Mutations in a minibinder against a HEPN domain protein

The target is a HEPN domain-containing protein from Hyphomicrobiales.

Target sequence: MKRSGMKHPPKKKHTNKVRKPPVEPLSEDERSALAQQEFDKSVLHLEEAESLSGWGKTPNACAHSAYYAMHHCAAAAILAAGGVGKRKDVPKSHEHVIEHFGKLTESEPGFLGDAGRALSRARTDRDVADYQLERSVSSADAAATTIEARKFVDACAAKWGFTKST

Starting binder sequence: MIGVKQKSGSVLIIDPKTKIIGAEMTSPELEELFEEPSEEDLELVKELFKEIPEESLKKLIKIDVDPEIVKLAEEVLKENQ

Here is the predicted structure of the unmutated complex.
Amino acid sequence: MKRSGMKHPPKKKHTNKVRKPPVEPLSEDERSALAQQEFDKSVLHLEEAESLSGWGKTPNACAHSAYYAMHHCAAAAILAAGGVGKRKDVPKSHEHVIEHFGKLTESEPGFLGDAGRALSRARTDRDVADYQLERSVSSADAAATTIEARKFVDACAAKWGFTKST
Amino acid sequence: MIGVKQKSGSVLIIDPKTKIIGAEMTSPELEELFEEPSEEDLELVKELFKEIPEESLKKLIKIDVDPEIVKLAEEVLKENQ
């Protein structure tokens, strides 16, 4: 079993659910709920990264999770900051998120002013970890990125008022 | 290869022979590549869990959605007592 056990039975169908973005404007309540959902995903990824950090067999998996923690947290910040009033403004791609989050935070004091570069560096490490088969991130780099991901998530929660999941 | 699905939607990809652990976001194509684990595979995964620091293994249990994996991890935690 793949999903309820360590593996699932083979599945033969490849049904994709085609999902249309919302055509109408997002209400403030809908946007806030989407932002919190993205933040909650970021916390799940961050906890995974922290559970994988410092162990010699998992630096690539650790770097993967640290990046996705930052990615979803950046998406949450973009949604929470306003100006996302239509489906086209909802963050969809890694490049879209990096660009918009960088612009959102570039004038911020402290860590947030550097957070766009932290997100960009984490994506580069994830690309090494996931897509460059001949290379691996070091355990030290993965651990450092995880520490940055924690700072990233905490700073965004403080700035945009996200609540911790219970 | 063995896939362990996490609450985040990531899948830990475990090769029990090499003990290399990666991660990917799940997809239908990726799920087609996973096989049912043998008893030998489960013993190798349990051996791998013994290499994880205890605090990290406790965190892994909290984020895993797979009851069989949680059970293996809990067995390892009991044996470390």
């Amino acid at each position: 079993m793949k999903r309820s056990g360590m593996k699932h039975p083979p599945k033969k169908k490849h049904t994709n659910k085609v999902r249309k973005p919302p055509v109408e404007p997002l209400s403030e309540d809908e946007r806030s709920a989407l932002a919190q959902q993205e933040f909650d995903k970021s916390v799940l990824h961050l906890e995974e990264a922290e559970s994988l950090s410092g162990w010699g067999k998992t630096p690539n998996a650790c770097a993967h999770s640290a990046y996705y923690a930052m990615h979803h947290c950046a998406a949450a910040a973009i949604l929470a900051a306003g100006g996302v009033g239509k489906r086209k403004d909802v963050p969809k791609s890694h490049e879209h998120v990096i660009e918009h989050f960088g612009k959102l935070t570039e004038s911020e004091p402290g860590f947030l002013g550097d957070a766009g570069r932290a997100l960009s560096r984490a994506r580069t490490d994830r690309d090494v970890a996931d897509y460059q088969l001949e290379r691996s991130v070091s355990s030290a780099d993965a651990a450092a990125t995880t520490i940055e991901a924690r700072k990233f998530v905490d700073a965004c929660a403080a700035k945009w008022g996200f609540t911790k999941s219970t | 290869m063995i896939g362990v699905k996490q609450k985040s939607g990531s899948v830990l990809i475990i090769d029990p022979k090499t003990k290399i652990i990666g991660a990917e976001m799940t997809s239908p194509e990726l799920e087609e590549l996973f096989e049912e684990p043998s008893e030998e595979d489960l013993e190798l995964v349990k051996e791998l869990f013994k290499e994880i620091p205890e605090e990290s293994l406790k965190k892994l249990i909290k984020i895993d959605v797979d009851p069989e994996i949680v059970k293996l991890a809990e067995e390892v935690l009991k044996e470390n007592q």

Every structure and every effect on binding described here is computed rather than measured.

The first mutant changes the binder's Ser56 to Pro and Ile69 to Val. Ser56 hydrogen bonds to the backbone of target Ser51, while Ile69 makes no lasting contact. The variant is predicted to keep about the starting affinity, and neither mutation is carried forward. Proline gives up the hydrogen bond but rests against target Gly54 and Trp55, perhaps an even trade. Val69 stays off the target.

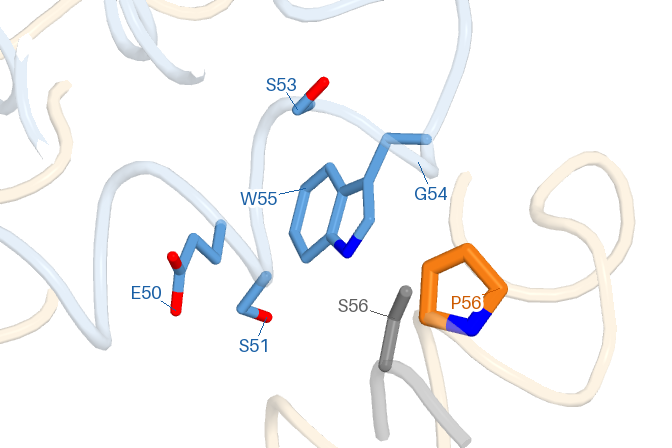
Ser56 to Pro near target Ser51, Gly54 and Trp55, with the old side chain gray, the new one orange and the target's residues blue. Throughout, dashed lines are the polar contacts of just the one model drawn; the text counts only contacts that most of the models share.

Next come Val4 to Leu and Leu72 to Gln, at binder positions with no regular target contact. The computed effect on binding is roughly neutral, so the starting design stands. Neither new residue engages the target. The binder shifts, and at target Lys57 a salt bridge from binder Glu51 replaces a backbone hydrogen bond from binder Ile21.

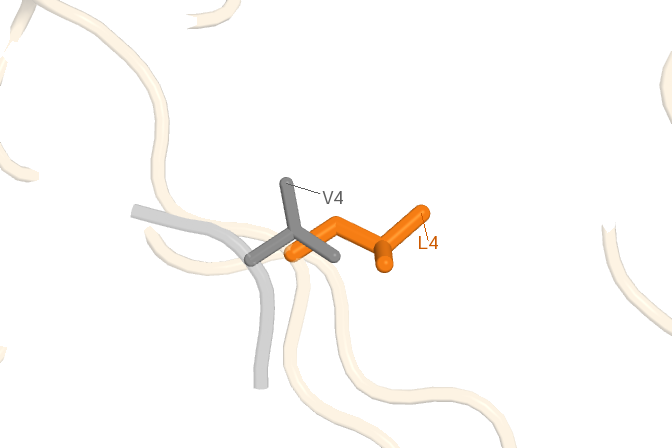
Val4 to Leu, with no target residue close enough to draw.

Binder Glu24, in the third strand, lies near the like charge of target Asp130. With Glu24 to Gly, predicted binding goes down, and the mutation is set aside. The complex has no reliable arrangement to inspect. Removing the repulsion is apparently not enough here, possibly because glycine also loosens the strand.

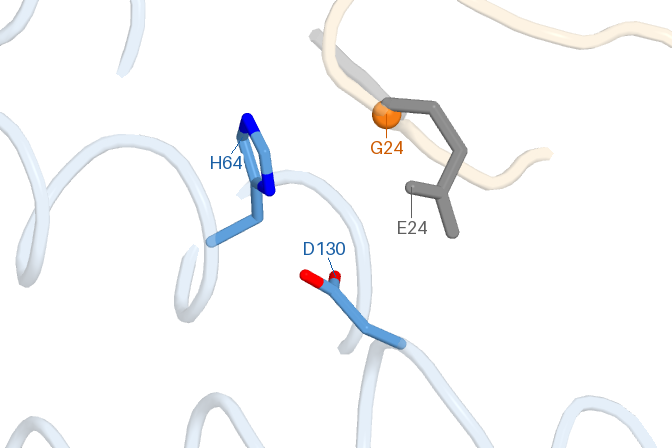
Glu24 to Gly beside target His64 and Asp130.

On the same strand, Ala23 to Asn is paired with Met25 to Val. Ala23 sits against target Ala61 and His64, and Met25 against target His45, His64 and Tyr68. Modelled affinity turns out lower, and both are dropped. The binder's placement becomes uncertain. Asparagine may crowd a snug site, or valine may lack methionine's reach, but the two effects cannot be separated.

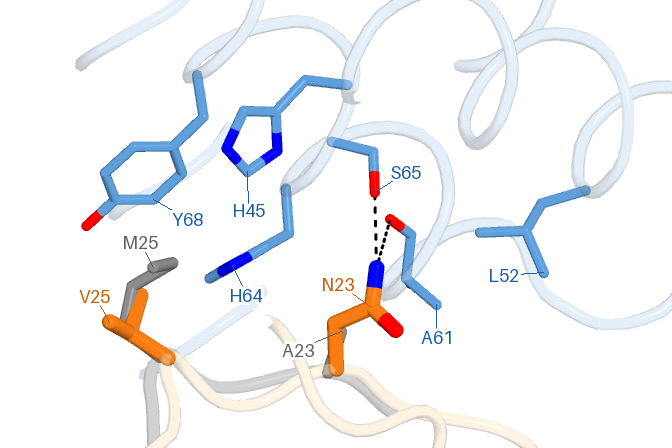
Ala23 to Asn and Met25 to Val among target His45, Ala61, His64 and Tyr68.

Binder Lys19 lies against target Lys57. Given Lys19 to Ile, the mutant is expected to fall short of the starting design, so lysine stays. No dependable binding position emerges. A flexible, polar side chain may suit this spot beside a target loop better than a branched hydrophobic one.

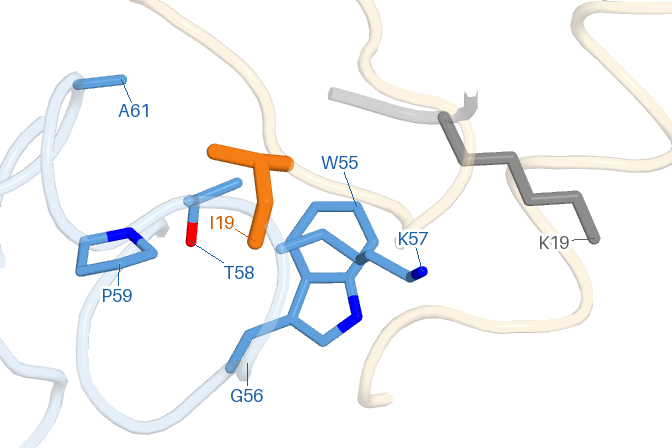
Lys19 to Ile, overlaid on the earlier design's pose, near target Trp55, Lys57 and Thr58.

Ile20 to Lys is then combined with Glu24 to Gly. In the binder, Ile20 only grazes target Lys57, and Glu24 sits near target Asp130. The predicted consequence is stronger binding, and this becomes the best design so far. The binder shifts, bringing Lys20 against target Leu133 and leaving Gly24 in faint contact with target His64, Asp130 and Tyr131. Binder Ile21 loses its backbone hydrogen bond to target Lys57, but target Tyr131 gains hydrogen bonds from the backbones of binder Ala23 and Met25, plus contact with binder Leu30. Since Gly24 alone was unfavorable, Lys20 seems to make the difference, though it is never tested without the glycine.

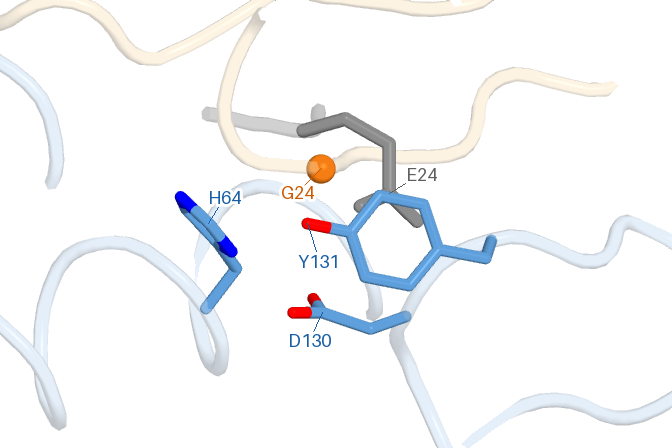
Glu24 to Gly beside target His64, Asp130 and Tyr131.

Ile21 to Arg replaces a binder side chain nestled against target Trp55 and Thr58. This variant is predicted to lose a great deal of affinity and is discarded. It finds no convincing place on the target. A long, charged side chain probably fits poorly on this largely nonpolar patch, particularly with target Lys57 nearby.

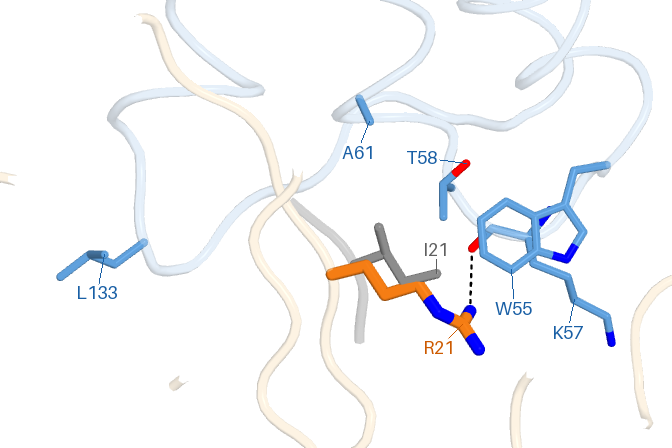
Ile21 to Arg among target Trp55, Lys57, Thr58 and Ala61.

In the binder's second strand, Leu12 touches target Leu52. For Leu12 to Trp, the computed effect is unfavorable, and leucine is retained. Tryptophan reaches both Leu52 and Trp55 on the target, and binder Ser10 gains a hydrogen bond to target His45. Those added contacts do not explain the loss, though the large ring may be awkward to accommodate.

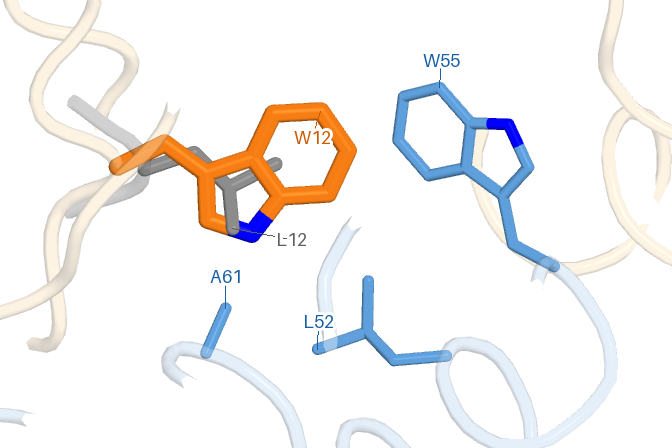
Leu12 to Trp facing target Leu52, Trp55 and Ala61.

Ser8 to Ala alters a binder loop residue that leans on target His45 and hydrogen bonds to target Glu48 through both backbone and side chain. Predicted binding drops sharply, so serine stays. The mutant cannot be placed with confidence. Alanine lacks only the hydroxyl, which suggests that this group's bond to the carboxylate anchors the loop.

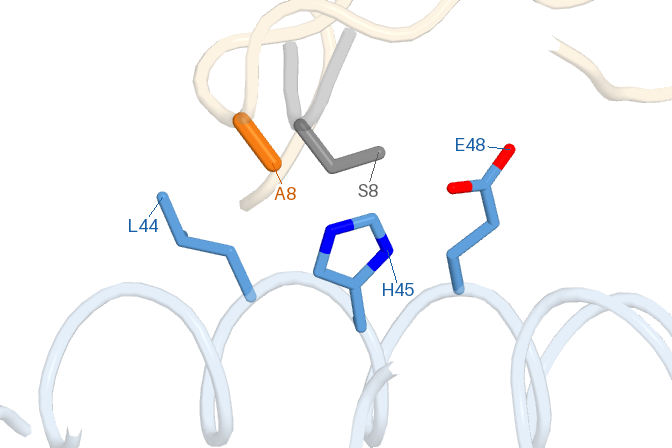
Ser8 to Ala near target Leu44, His45 and Glu48.

Ile63 to Leu falls in the binder's third helix. Ile63 touched target Glu48 at the start but has no consistent contact in the best design so far. Modelled affinity comes out higher, and Leu63 is carried forward. It lies against target Glu47 and Glu48, while binder Lys59 loses contact with target Ser51. Leucine branches farther from the backbone, which probably helps it reach the glutamates' nonpolar stems and also suits a helix.

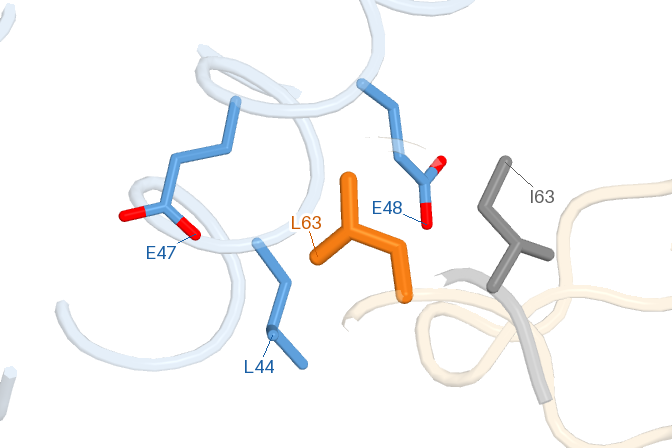
Ile63 to Leu beside target Leu44, Glu47 and Glu48.

Met25 to Ser comes with Ile52 to Leu. Binder Met25 lies on target His64 and Tyr68, its backbone bonded to target Tyr131, while binder Ile52 touches target Trp55. The mutant is expected to fall far short of the best design so far, and neither change is kept. Leu52 preserves the Trp55 contact, and binder Lys59 returns to target Ser51. Ser25 keeps the backbone bond and adds a hydrogen bond to Tyr68, but no longer covers either ring. That lost packing is the likelier cause, although Leu52 could contribute.

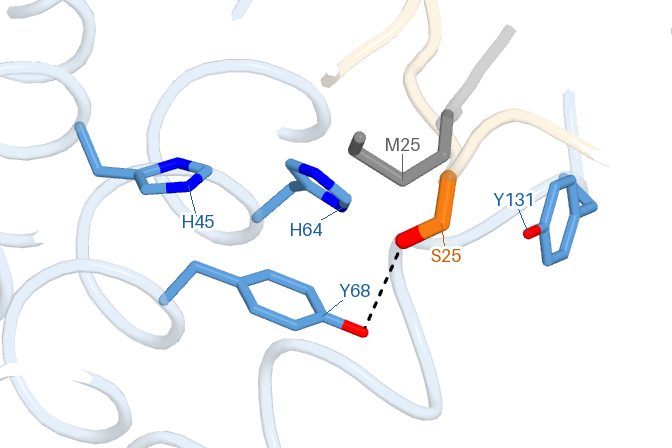
Met25 to Ser among target His64, Tyr68 and Tyr131.

Lys20 to Glu reverses the charge of the binder residue resting on target Leu133. The predicted result is weaker binding, so Lys20 remains. Glutamate still touches Leu133, which points to charge as the difference, plausibly because the neighboring target residue, Glu134, is also acidic.

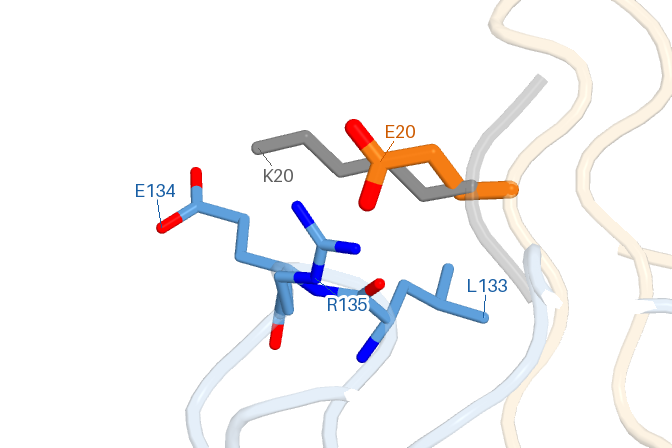
Lys20 to Glu near target Leu133, Glu134 and Arg135.

Asp64 to Thr changes a binder loop residue that has no persistent contact with the target. The variant is predicted to gain substantially in affinity and becomes the best design so far. Thr64 does not engage the target either. Elsewhere, binder Ile13 meets target Leu133, and binder Lys20 settles against target Glu134 in a salt bridge. The effect appears indirect, perhaps through loop shape or reduced negative charge, but the contacts do not reveal how it arises.

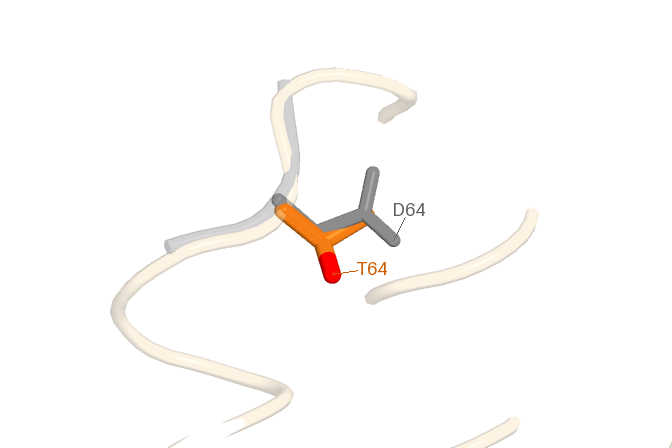
Asp64 to Thr, with no target residue near enough to show.

Met25 to Gly removes the binder side chain covering target His64 and Tyr68. The computed effect is strongly unfavorable, and methionine stays. The backbone bond to target Tyr131 survives, but both ring contacts vanish. Binder Ile13 leaves target Leu133, binder Lys20 stops packing against target Glu134, and binder Lys59 loses a salt bridge to target Glu50. New contacts from binder Lys20 to the target's Leu133 backbone and from binder Pro53 to target Trp55 do not compensate. This single mutation gives the clearest evidence that the methionine side chain matters.

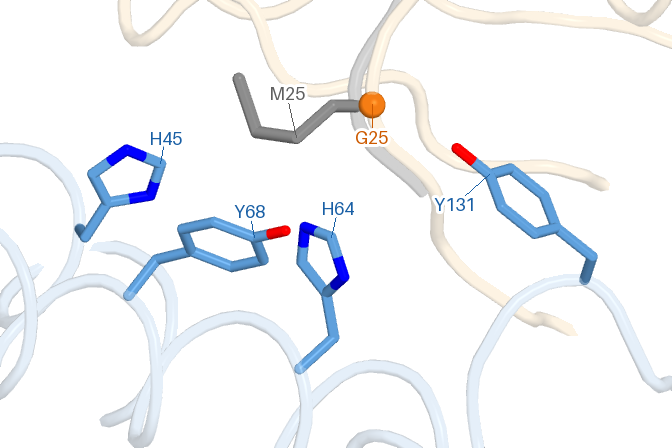
Met25 to Gly near target His64, Tyr68 and Tyr131.

Another mutant combines Gln6 to Asn with Leu48 to Tyr. Binder Gln6 touches target Glu48, and binder Leu48 touches target Trp55. Predicted binding falls steeply, and both are left behind. Each replacement keeps its partner, yet binder Ile13 loses target Tyr131 and Leu133, and binder Lys20 no longer lies against target Glu134. Either the shorter amide or the bulkier ring might unsettle the fit across the interface.

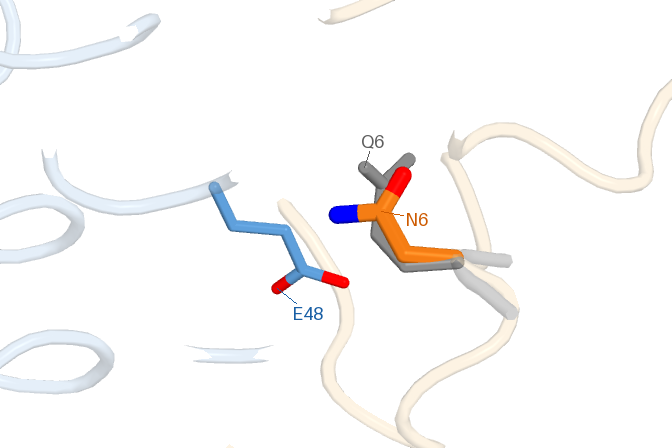
Gln6 to Asn beside target Glu48.

Ser10 to Thr is tried with Met25 to Glu. Binder Ser10 hydrogen bonds to target His64, which binder Met25 covers along with target Tyr68. Modelled affinity turns out much lower, so neither is adopted. Thr10 bonds instead to target His45 and Glu48. Glu25 touches and hydrogen bonds to Tyr68 but loses His64 and the backbone bond to target Tyr131. Binder Phe49 also leaves target Trp55, and binder Glu51 loses its salt bridge to target Lys57. A carboxylate seems a poor substitute for methionine here, though Thr10 may share the blame.

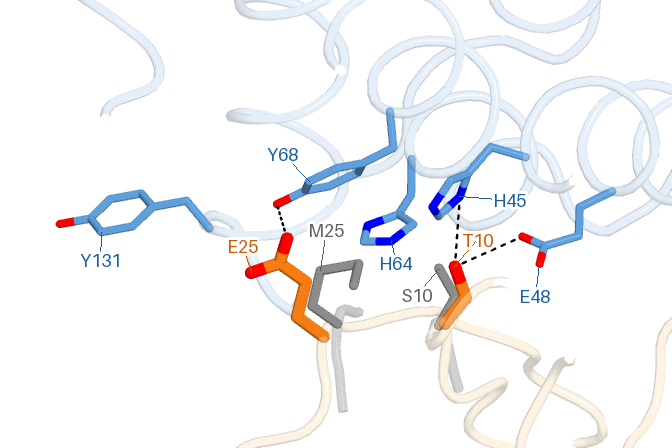
Met25 to Glu and Ser10 to Thr among target His45, Glu48, His64, Tyr68 and Tyr131.

Met25 to Glu is also paired with Leu63 to Ile, altering the binder residues on target His64 and Tyr68 and on target Glu47 and Glu48, respectively. The mutant is expected to bind far more weakly than the best design so far and is not kept. Its position on the target is uncertain. The loss fits the earlier results at both sites, but cannot be divided between them.

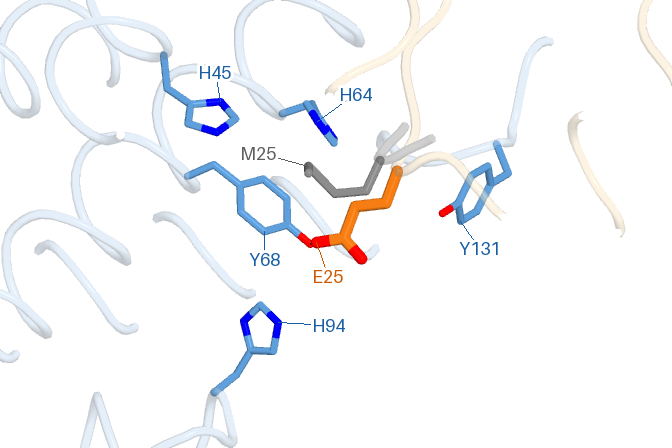
Met25 to Glu near target His45, His64, Tyr68 and Tyr131.

The best design overall carries Ile20 to Lys, Glu24 to Gly, Ile63 to Leu and Asp64 to Thr. It is predicted to bind far better than the starting design, with a confidently modelled interface.

Final binder sequence: MIGVKQKSGSVLIIDPKTKKIGAGMTSPELEELFEEPSEEDLELVKELFKEIPEESLKKLIKLTVDPEIVKLAEEVLKENQ

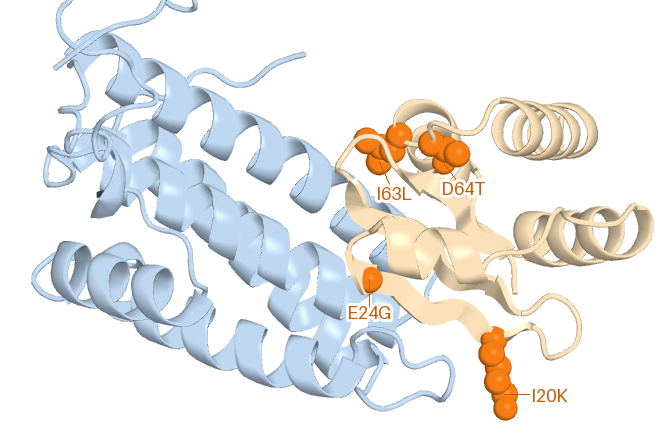
The whole final complex, with the target pale blue, the binder pale orange and the side chains that differ from the start as orange spheres.

Against this target, the predictions favor a binder that covers its exposed rings with nonpolar side chains of modest size. Binder Met25 suits target His64 and Tyr68, while binder Ile21 and Leu12 suit target Trp55 and Leu52. Binder Leu48, Phe49 and Ile52 also gather around Trp55. Along the target's acidic helix, the predictions favor a hydroxyl at binder position 8 for Glu48 and leucine at position 63 against Glu47 and Glu48.

At the target loop running from Asp130 to Glu134, the preferred arrangement has backbone hydrogen bonds from binder positions 23 and 25 to Tyr131, and a positive side chain at position 20 for Glu134. Gly24 is supported only in company with Lys20, and Thr64 appears to help from outside the interface. The predictions argue against shrinking or charging position 25, arginine at 21, tryptophan at 12, isoleucine at 19, an acid at 20, and losing the hydroxyl at 8.